Student: The target is a CENP-V/GFA domain-containing protein: MADSNPKVTCQCGAVSFHASRPKPLAKYVCHCSECRKQSSSAFGTSAIFPAKGMWPLPDDVRSKLGVWTRISDKGTTLECYFCNECGVRVLHRPLLPDGTPKPTLTVKGGALEGFTLEGARHIWTKSAVMPVPEGSWPESPEGSDVELVEE

The starting minibinder is: GSDDEDERKEEMREMLEELLEVLEEELEEEADEMSDDERAYIERQIKRIRDIIAGGLNEEDVIDFFDI

Computed backbone of the complex, before any changes:
Amino acid sequence: MADSNPKVTCQCGAVSFHASRPKPLAKYVCHCSECRKQSSSAFGTSAIFPAKGMWPLPDDVRSKLGVWTRISDKGTTLECYFCNECGVRVLHRPLLPDGTPKPTLTVKGGALEGFTLEGARHIWTKSAVMPVPEGSWPESPEGSDVELVEE
Amino acid sequence: GSDDEDERKEEMREMLEELLEVLEEELEEEADEMSDDERAYIERQIKRIRDIIAGGLNEEDVIDFFDI
Repeated sequence: MADSNPKVTCQCGAVSFHASRPKPLAKYVCHCSECRKQSSSAFGTSAIFPAKGMWPLPDDVRSKLGVWTRISDKGTTLECYFCNECGVRVLHRPLLPDGTPKPTLTVKGGALEGFTLEGARHIWTKSAVMPVPEGSWPESPEGSDVELVEE
Repeated sequence: GSDDEDERKEEMREMLEELLEVLEEELEEEADEMSDDERAYIERQIKRIRDIIAGGLNEEDVIDFFDI
């Protein structure tokens, strides 16, 4: 049952583990400059999963991951996990300012088998370097939505 | 339009309710092995999620909760 959940894998194959459920709770395409840097791409992609069933990672997986830690503007500590061998960012783990973990993990979309952009919410779209698809569920830095025009 | 806003809020509600199910199931199924601190942590997260729903499903609060 859990072994049928999608895999999260790095580029070289050293890191491999199963997500906590068959489908993420939510998917995002983030157009902010930080996510472009994190992904070395036009945008970052994220799939949100419950931490229960994924965390802690098995020891043999955890030993293959490095972590880079940053503090967000809101005081959240973000643990950014990457494969020690090939460098691929696979997982982010957010902690509240008091060090308490949040109940979810963010899997980077490119590392998640079966990931698609269908239903993904686009956020920080004013920084986008591409047209944001019409009909998506976008969000901007000001928190405004893109209004859809229907026939 | 207002129909698009209603659909967006319904999707956020479904997402948050799925997470609530996971947390509530954890409380029920693992209570005997759970420390007081672990139980309090889960109860706090359930309350945070319910407050977002009761507050009208503001998208900024949902995004902040997940820390995308």

All structures and binding outcomes here are computed predictions, not measurements.

In the first round, does binding rise after E11F?

Tutor: Yes, it is predicted to rise. In the binder's first helix, E11 forms a salt bridge with target R121 and touches W137. F11 instead lies against target A26, Y28 and R121. Covering that patch with an aromatic ring seems worth more than the charge pair. This design becomes the template, the best so far, on which further changes are made.

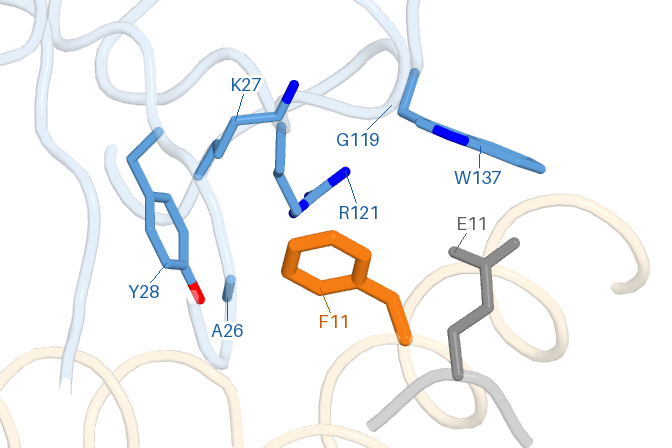
E11F near target A26, Y28, R121 and W137, with the old side chain gray, the new one orange and target residues blue. These views use one predicted model apiece and draw its polar contacts as dashes; the discussion ignores those that don't recur across predictions.

Student: Do Y41W and I63T improve recognition of the target?

Tutor: No, predicted recognition worsens sharply. In the second helix, W41 keeps tyrosine's hydrogen bond to the target P101 backbone and adds contact with K102 and P103. In the third helix, T63 loses isoleucine's contact with target P141. These contacts hardly explain so large a drop, and neither change can be blamed alone. The template stays.

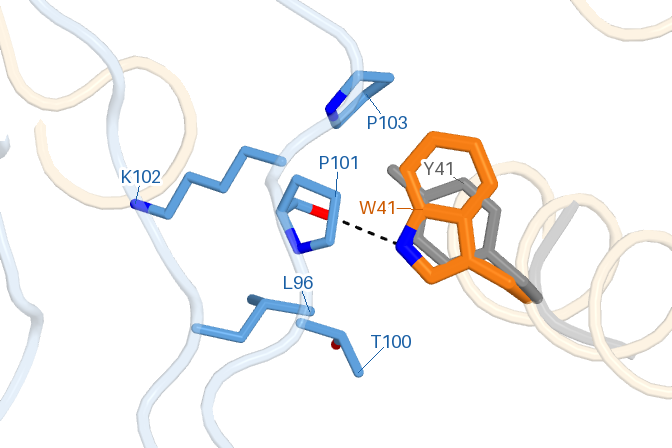
Y41W beside target T100, P101, K102 and P103.

Student: Would R8M, D67G and I68V together improve, impair or maintain binding?

Tutor: They likely improve it, with the binder settling into a different position. M8 still touches target R121, but without arginine's competing positive charge. At the binder's tail, G67 trades a salt bridge with target K102 for a backbone hydrogen bond to H92. V68 keeps isoleucine's contacts with target Y28 and I123 and adds backbone bonds to H92 and K108. Less repulsion and a smaller, more flexible tail may both help, though their shares are unknown. All three enter the template.

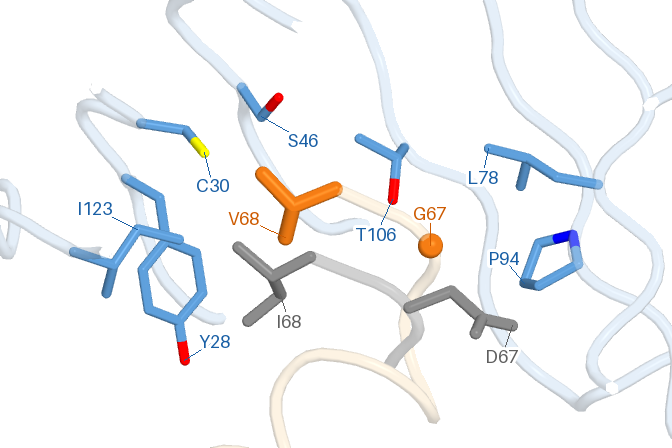
I68V and D67G among target Y28, S46, P94, T106 and I123.

Student: Is R48Q with F65L an upgrade?

Tutor: No, a predicted downgrade. Binder R48 rests against target L96, which the shorter glutamine only grazes. L65 preserves the backbone hydrogen bond to target K102 but loses phenylalanine's contact with P103. Both changes cover less of the target, which may account for the decline, and neither is kept.

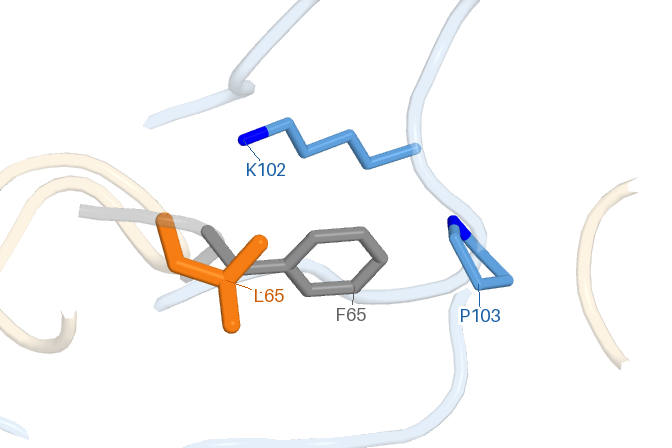
F65L next to target K102 and P103.

Student: Does binding go up with E7S, E59N and F65W?

Tutor: No, it is predicted to fall. S7 gains a hydrogen bond to target R121, while N59 loses a faint contact with I123. W65 still meets target K102 and P103 but lacks the backbone bond to K102. The binder also moves, separating its F66 from target T104. The larger ring may unsettle this stretch, though it is one change of three. The template is unchanged.

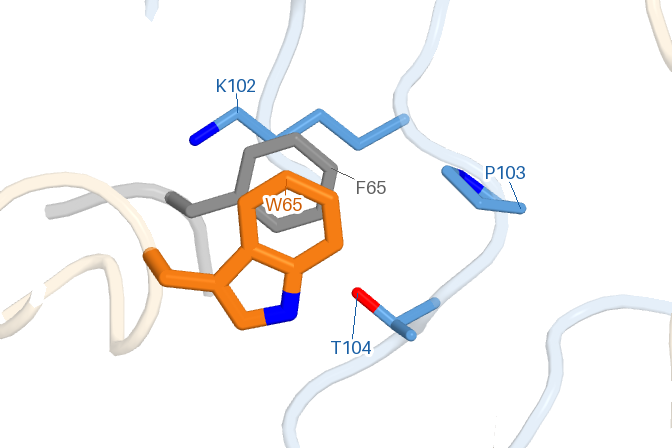
F65W with target K102, P103 and T104.

Student: Is the target better recognized with R48E, F65L and F66L?

Tutor: No, recognition is predicted to be much worse. E48 scarcely reaches target L96, and L65 loses both the K102 backbone bond and the P103 contact. L66 keeps target I48 and its backbone bond to T106, but exchanges T104 for Y28. Removing two neighboring aromatic rings plausibly loosens the third helix, and the charge reversal at 48 may add to the cost. None is carried forward.

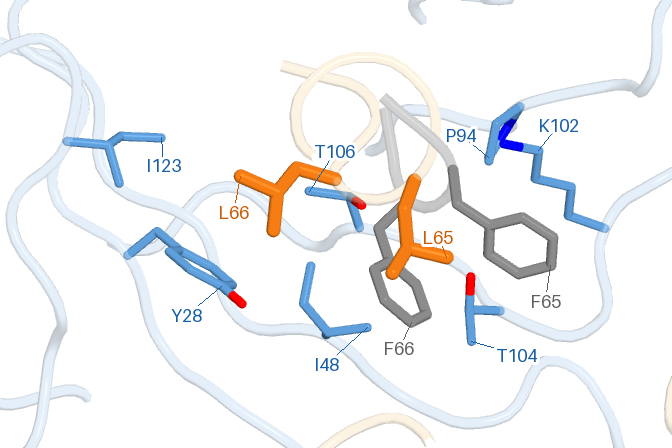
F66L and F65L near target Y28, I48, K102, T104 and T106.

Student: What is your estimate for E18Y with L19T?

Tutor: They likely impair binding severely. In the template, E18 pairs with target R21 and touches L25, while L19 nestles against target L25 and T104. The variant cannot be placed on the target with confidence, so its contacts are unknown. Losing a salt bridge and a hydrophobic anchor together is a possible cause. The template stands.

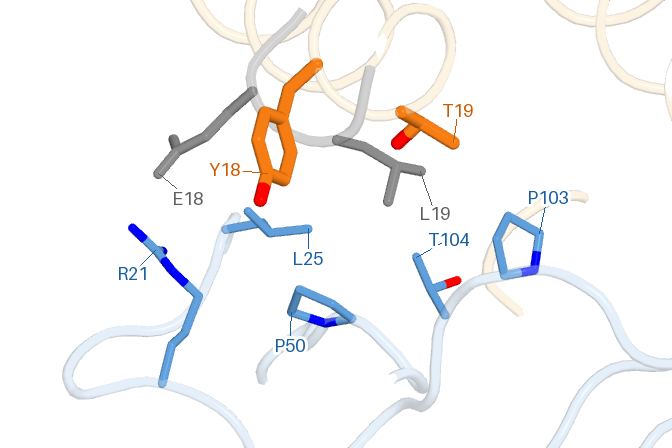
L19T and E18Y near target R21, L25 and T104.

Student: Is Y41W on its own an upgrade?

Tutor: No, it is a large predicted downgrade. In this template, Y41 touches target T100 and P101 and hydrogen-bonds to the backbone of both P101 and K102. W41 reaches P103 but loses T100 and the K102 bond. Tyrosine's hydroxyl can donate and accept hydrogen bonds, whereas tryptophan's bulkier ring can only donate, so it probably fits this loop less well. This change could also explain the second round's drop. Y41 stays.

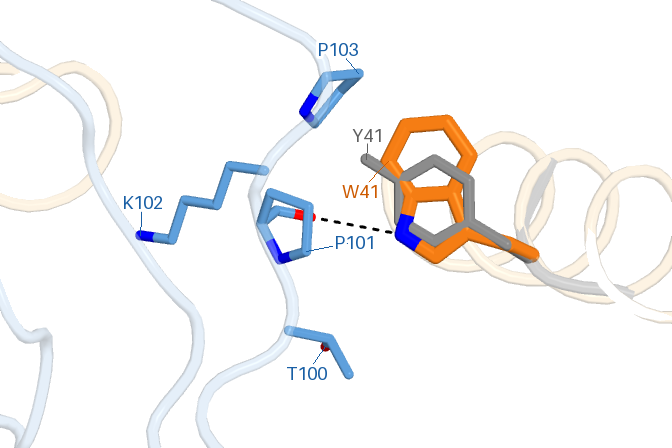
Y41W against target T100, P101, K102 and P103.

Student: Does binding rise after L19A and I63V?

Tutor: No, it is predicted to fall steeply. Both changes shorten hydrophobic side chains: L19 contacts target L25 and T104, and I63 contacts target I123 and W124. The variant has no reliable modelled position, so I can only infer that too much nonpolar contact is lost. Neither change is adopted.

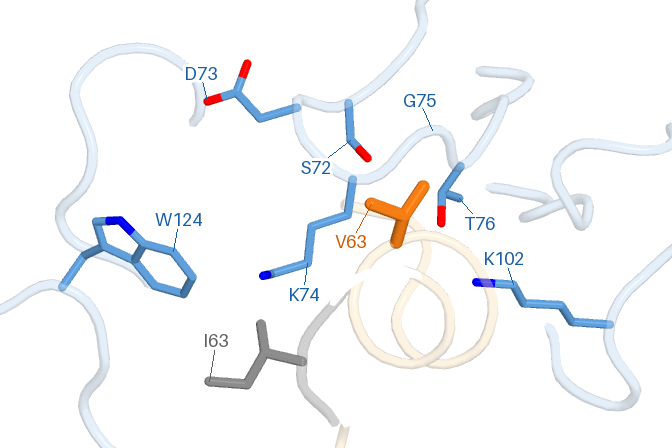
I63V, with the variant laid onto the earlier design's pose, near target S72, K74, T76 and W124.

Student: Do M12R and F65Y confer better recognition?

Tutor: No, modelled recognition worsens. M12 only brushes target Y28, and R12 brings a positive charge close to target R121. Y65 retains phenylalanine's contacts with target K102 and P103. Elsewhere, backbone bonds from binder D4 to target R121 and from binder V68 to target K108 disappear. Repulsion is a reasonable suspect, but the added hydroxyl is not cleared. We keep the template.

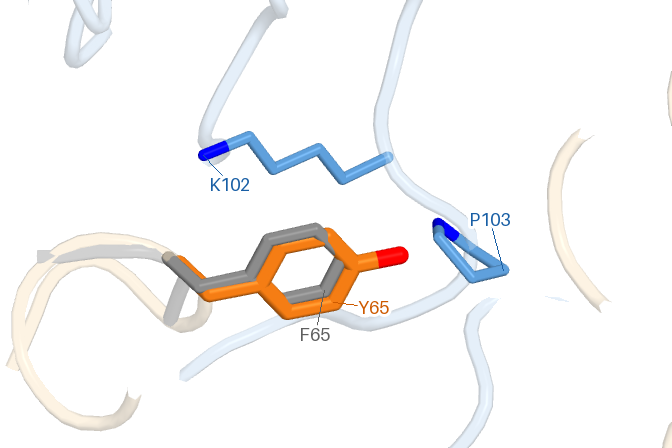
F65Y beside target K102 and P103.

Student: Would F11S with L19V improve, impair or maintain binding?

Tutor: The pair likely impairs it greatly. S11 hydrogen-bonds to target R121 but gives up the ring's contact with A26 and Y28. V19 hardly reaches target L25 and T104. One polar bond apparently cannot replace two hydrophobic anchors. Each smaller residue tried at 19 accompanies a large predicted loss, though always with another change. F11 and L19 remain.

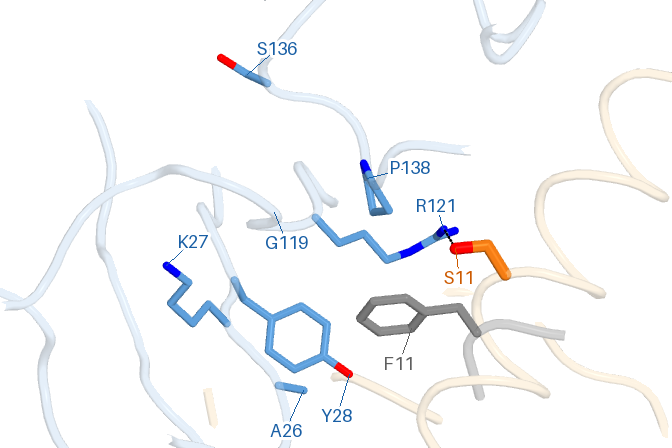
F11S near target A26, Y28 and R121.

Student: Are Y41I, R48F and I63F an upgrade?

Tutor: No, the prediction is a downgrade. I41 touches target P101 but has no hydroxyl to bond with the loop's backbone. F48 contacts target L96 and K102, and F63 leaves I123 for P141 while keeping W124. The binder shifts, losing the salt bridge between its D61 and target K74. New nonpolar contacts may partly offset the lost polar ones, since the drop is smaller than with Y41W. The template holds.

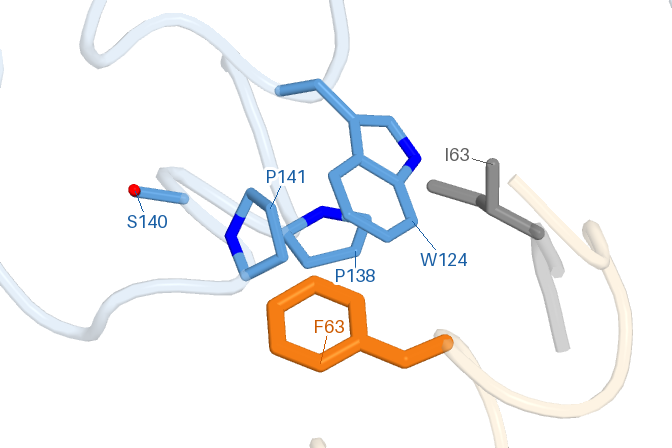
I63F, with the old binder laid onto the new pose, near target W124, P138 and P141.

Student: Does binding increase with S2L and M12H?

Tutor: Yes, it is predicted to increase. Position 2 has no lasting contact with the target as either residue. H12 turns methionine's glancing touch on target Y28 into a hydrogen bond. Binder M15 also gains target I48, while binder I63 loses target W124. Histidine is the likelier contributor, offering a polar partner without arginine's fixed charge, but it is not tested alone. Both changes join the template.

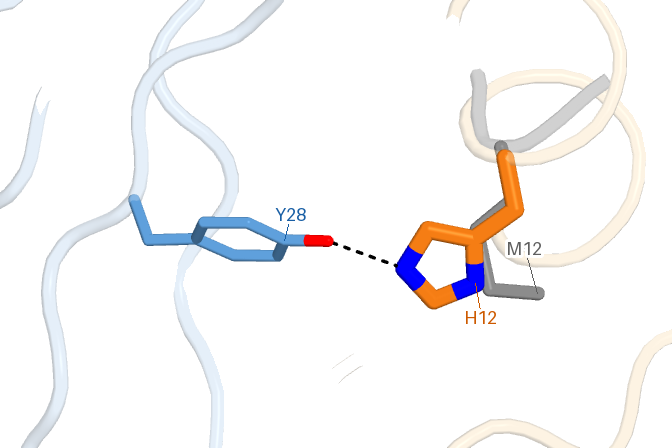
M12H next to target Y28.

Student: Does recognition improve with E10A, E18D and I63T?

Tutor: No, predicted recognition is essentially unaffected. Position 10 stays clear of the target. D18 keeps the salt bridge with target R21 and the contact with L25, so a shorter acid seems adequate. T63, branched like isoleucine, still meets target Y28 and I123. Binder E59 gains a salt bridge with target R121 while a few other contacts lapse. The template stays as it is.

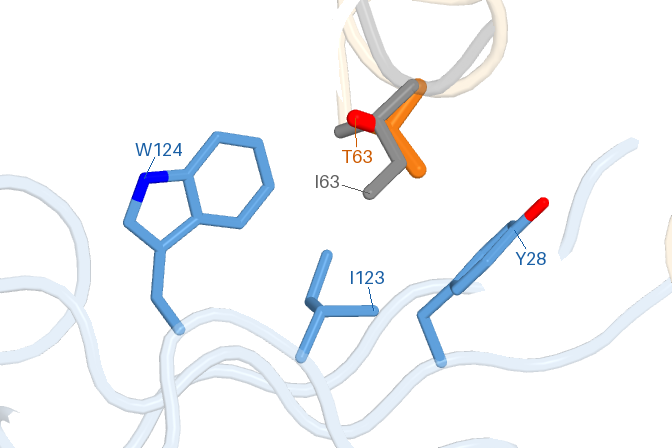
I63T near target Y28, I123 and W124.

Student: How would you estimate E7A with I63T?

Tutor: They likely maintain binding. E7 makes only a marginal contact with target R121, so alanine gives up little. T63 again preserves the contacts with target Y28 and I123, suggesting that this template tolerates a small polar residue there. With no clear gain, neither change is kept.

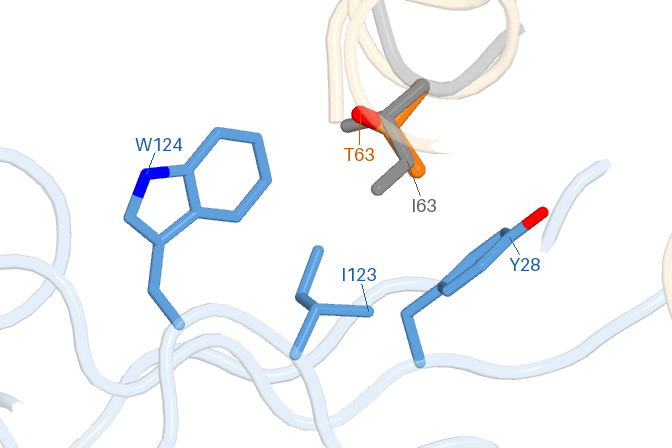
I63T alongside target Y28, I123 and W124.

Student: Is M8K with E60W an upgrade?

Tutor: No, it is predicted to be a major downgrade. K8 adds contact with target W137 but puts a positive charge back beside R121. W60 keeps glutamate's contact with target W124 and reaches P141. Backbone bonds from binder D4 to target R121 and from binder G67 to target H92 are lost. Repulsion would fit the earlier results at 8 and 12, though the bulky tryptophan may also matter. Both are set aside.

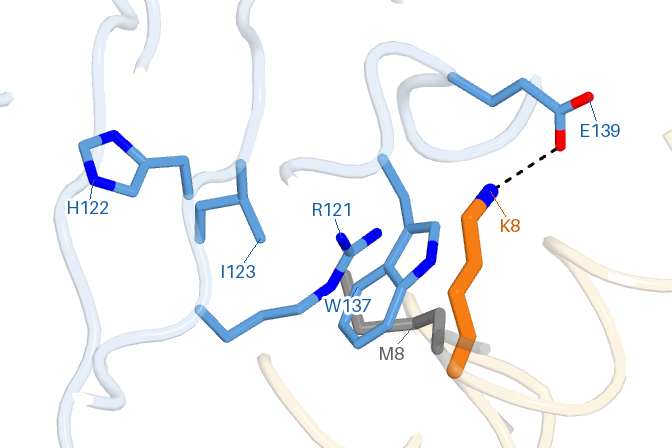
M8K near target R121, I123 and W137.

Student: Does binding rise after E7M and F11P?

Tutor: No, predicted binding falls a long way. M7 makes no stable contact. P11 touches target R121 and W137 and forms a backbone bond to R121, but abandons A26 and Y28. Binder M8 also loses target R121. Proline removes the aromatic ring and tends to distort helices, making it the more probable cause. The template keeps E7 and F11.

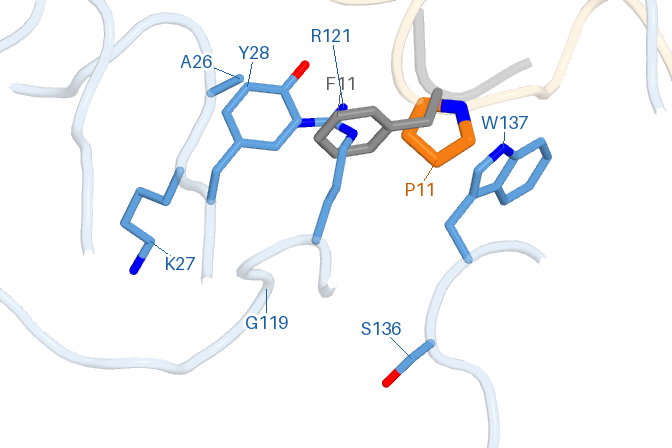
F11P near target A26, Y28, R121 and W137.

Student: Does E14R improve recognition?

Tutor: No, recognition is predicted to stay about the same. Neither side chain at 14 engages the target consistently, and the only gain is some contact between binder E18 and target R21. Reversing a charge away from the interface seems to matter little. The change is not adopted.

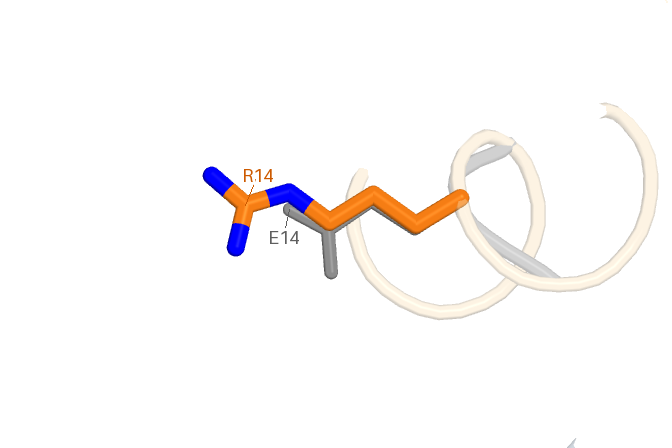
E14R, with no target residue close enough to be drawn.

Student: Which design is best overall?

Tutor: The template carrying S2L, R8M, E11F, M12H, D67G and I68V. It is predicted to bind far better than the starting design, and its interface is modelled with confidence.

Its sequence is: GLDDEDEMKEFHREMLEELLEVLEEELEEEADEMSDDERAYIERQIKRIRDIIAGGLNEEDVIDFFGV

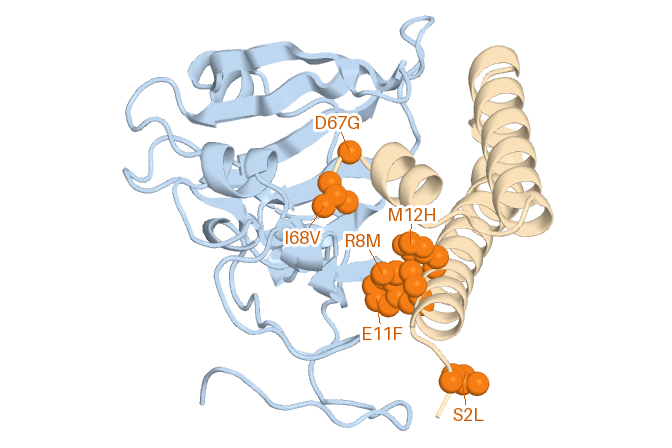
The whole final complex, with the target pale blue, the binder pale orange and side chains that differ from the start as orange spheres.

Student: What does this target want from a binder?

Tutor: The predictions favor a hydrophobic face on the first helix: an aromatic ring at 11 over target A26, Y28 and R121, methionine at 15, and leucine at 19 against target L25 and T104. They favor neutral methionine at 8, a hydrogen-bonding histidine at 12 for target Y28, and an acid at 18 for target R21.

Along the target's loop from L96 to P103, they favor tyrosine at 41, long-reaching arginine at 48 and phenylalanine at 65. F66 covers target I48 and T104, and the small G67 and V68 tail bonds to the target through its backbone. Positions 7, 10 and 14 appear tolerant, and 63 accepts threonine in the best design.

The predictions argue against positive charges near target R121, smaller residues at 19, losing the ring at 11, tryptophan at 41, and replacing the phenylalanines at 65 and 66. Of these, only tryptophan at 41 is tested alone, so the others are inferences from combined changes.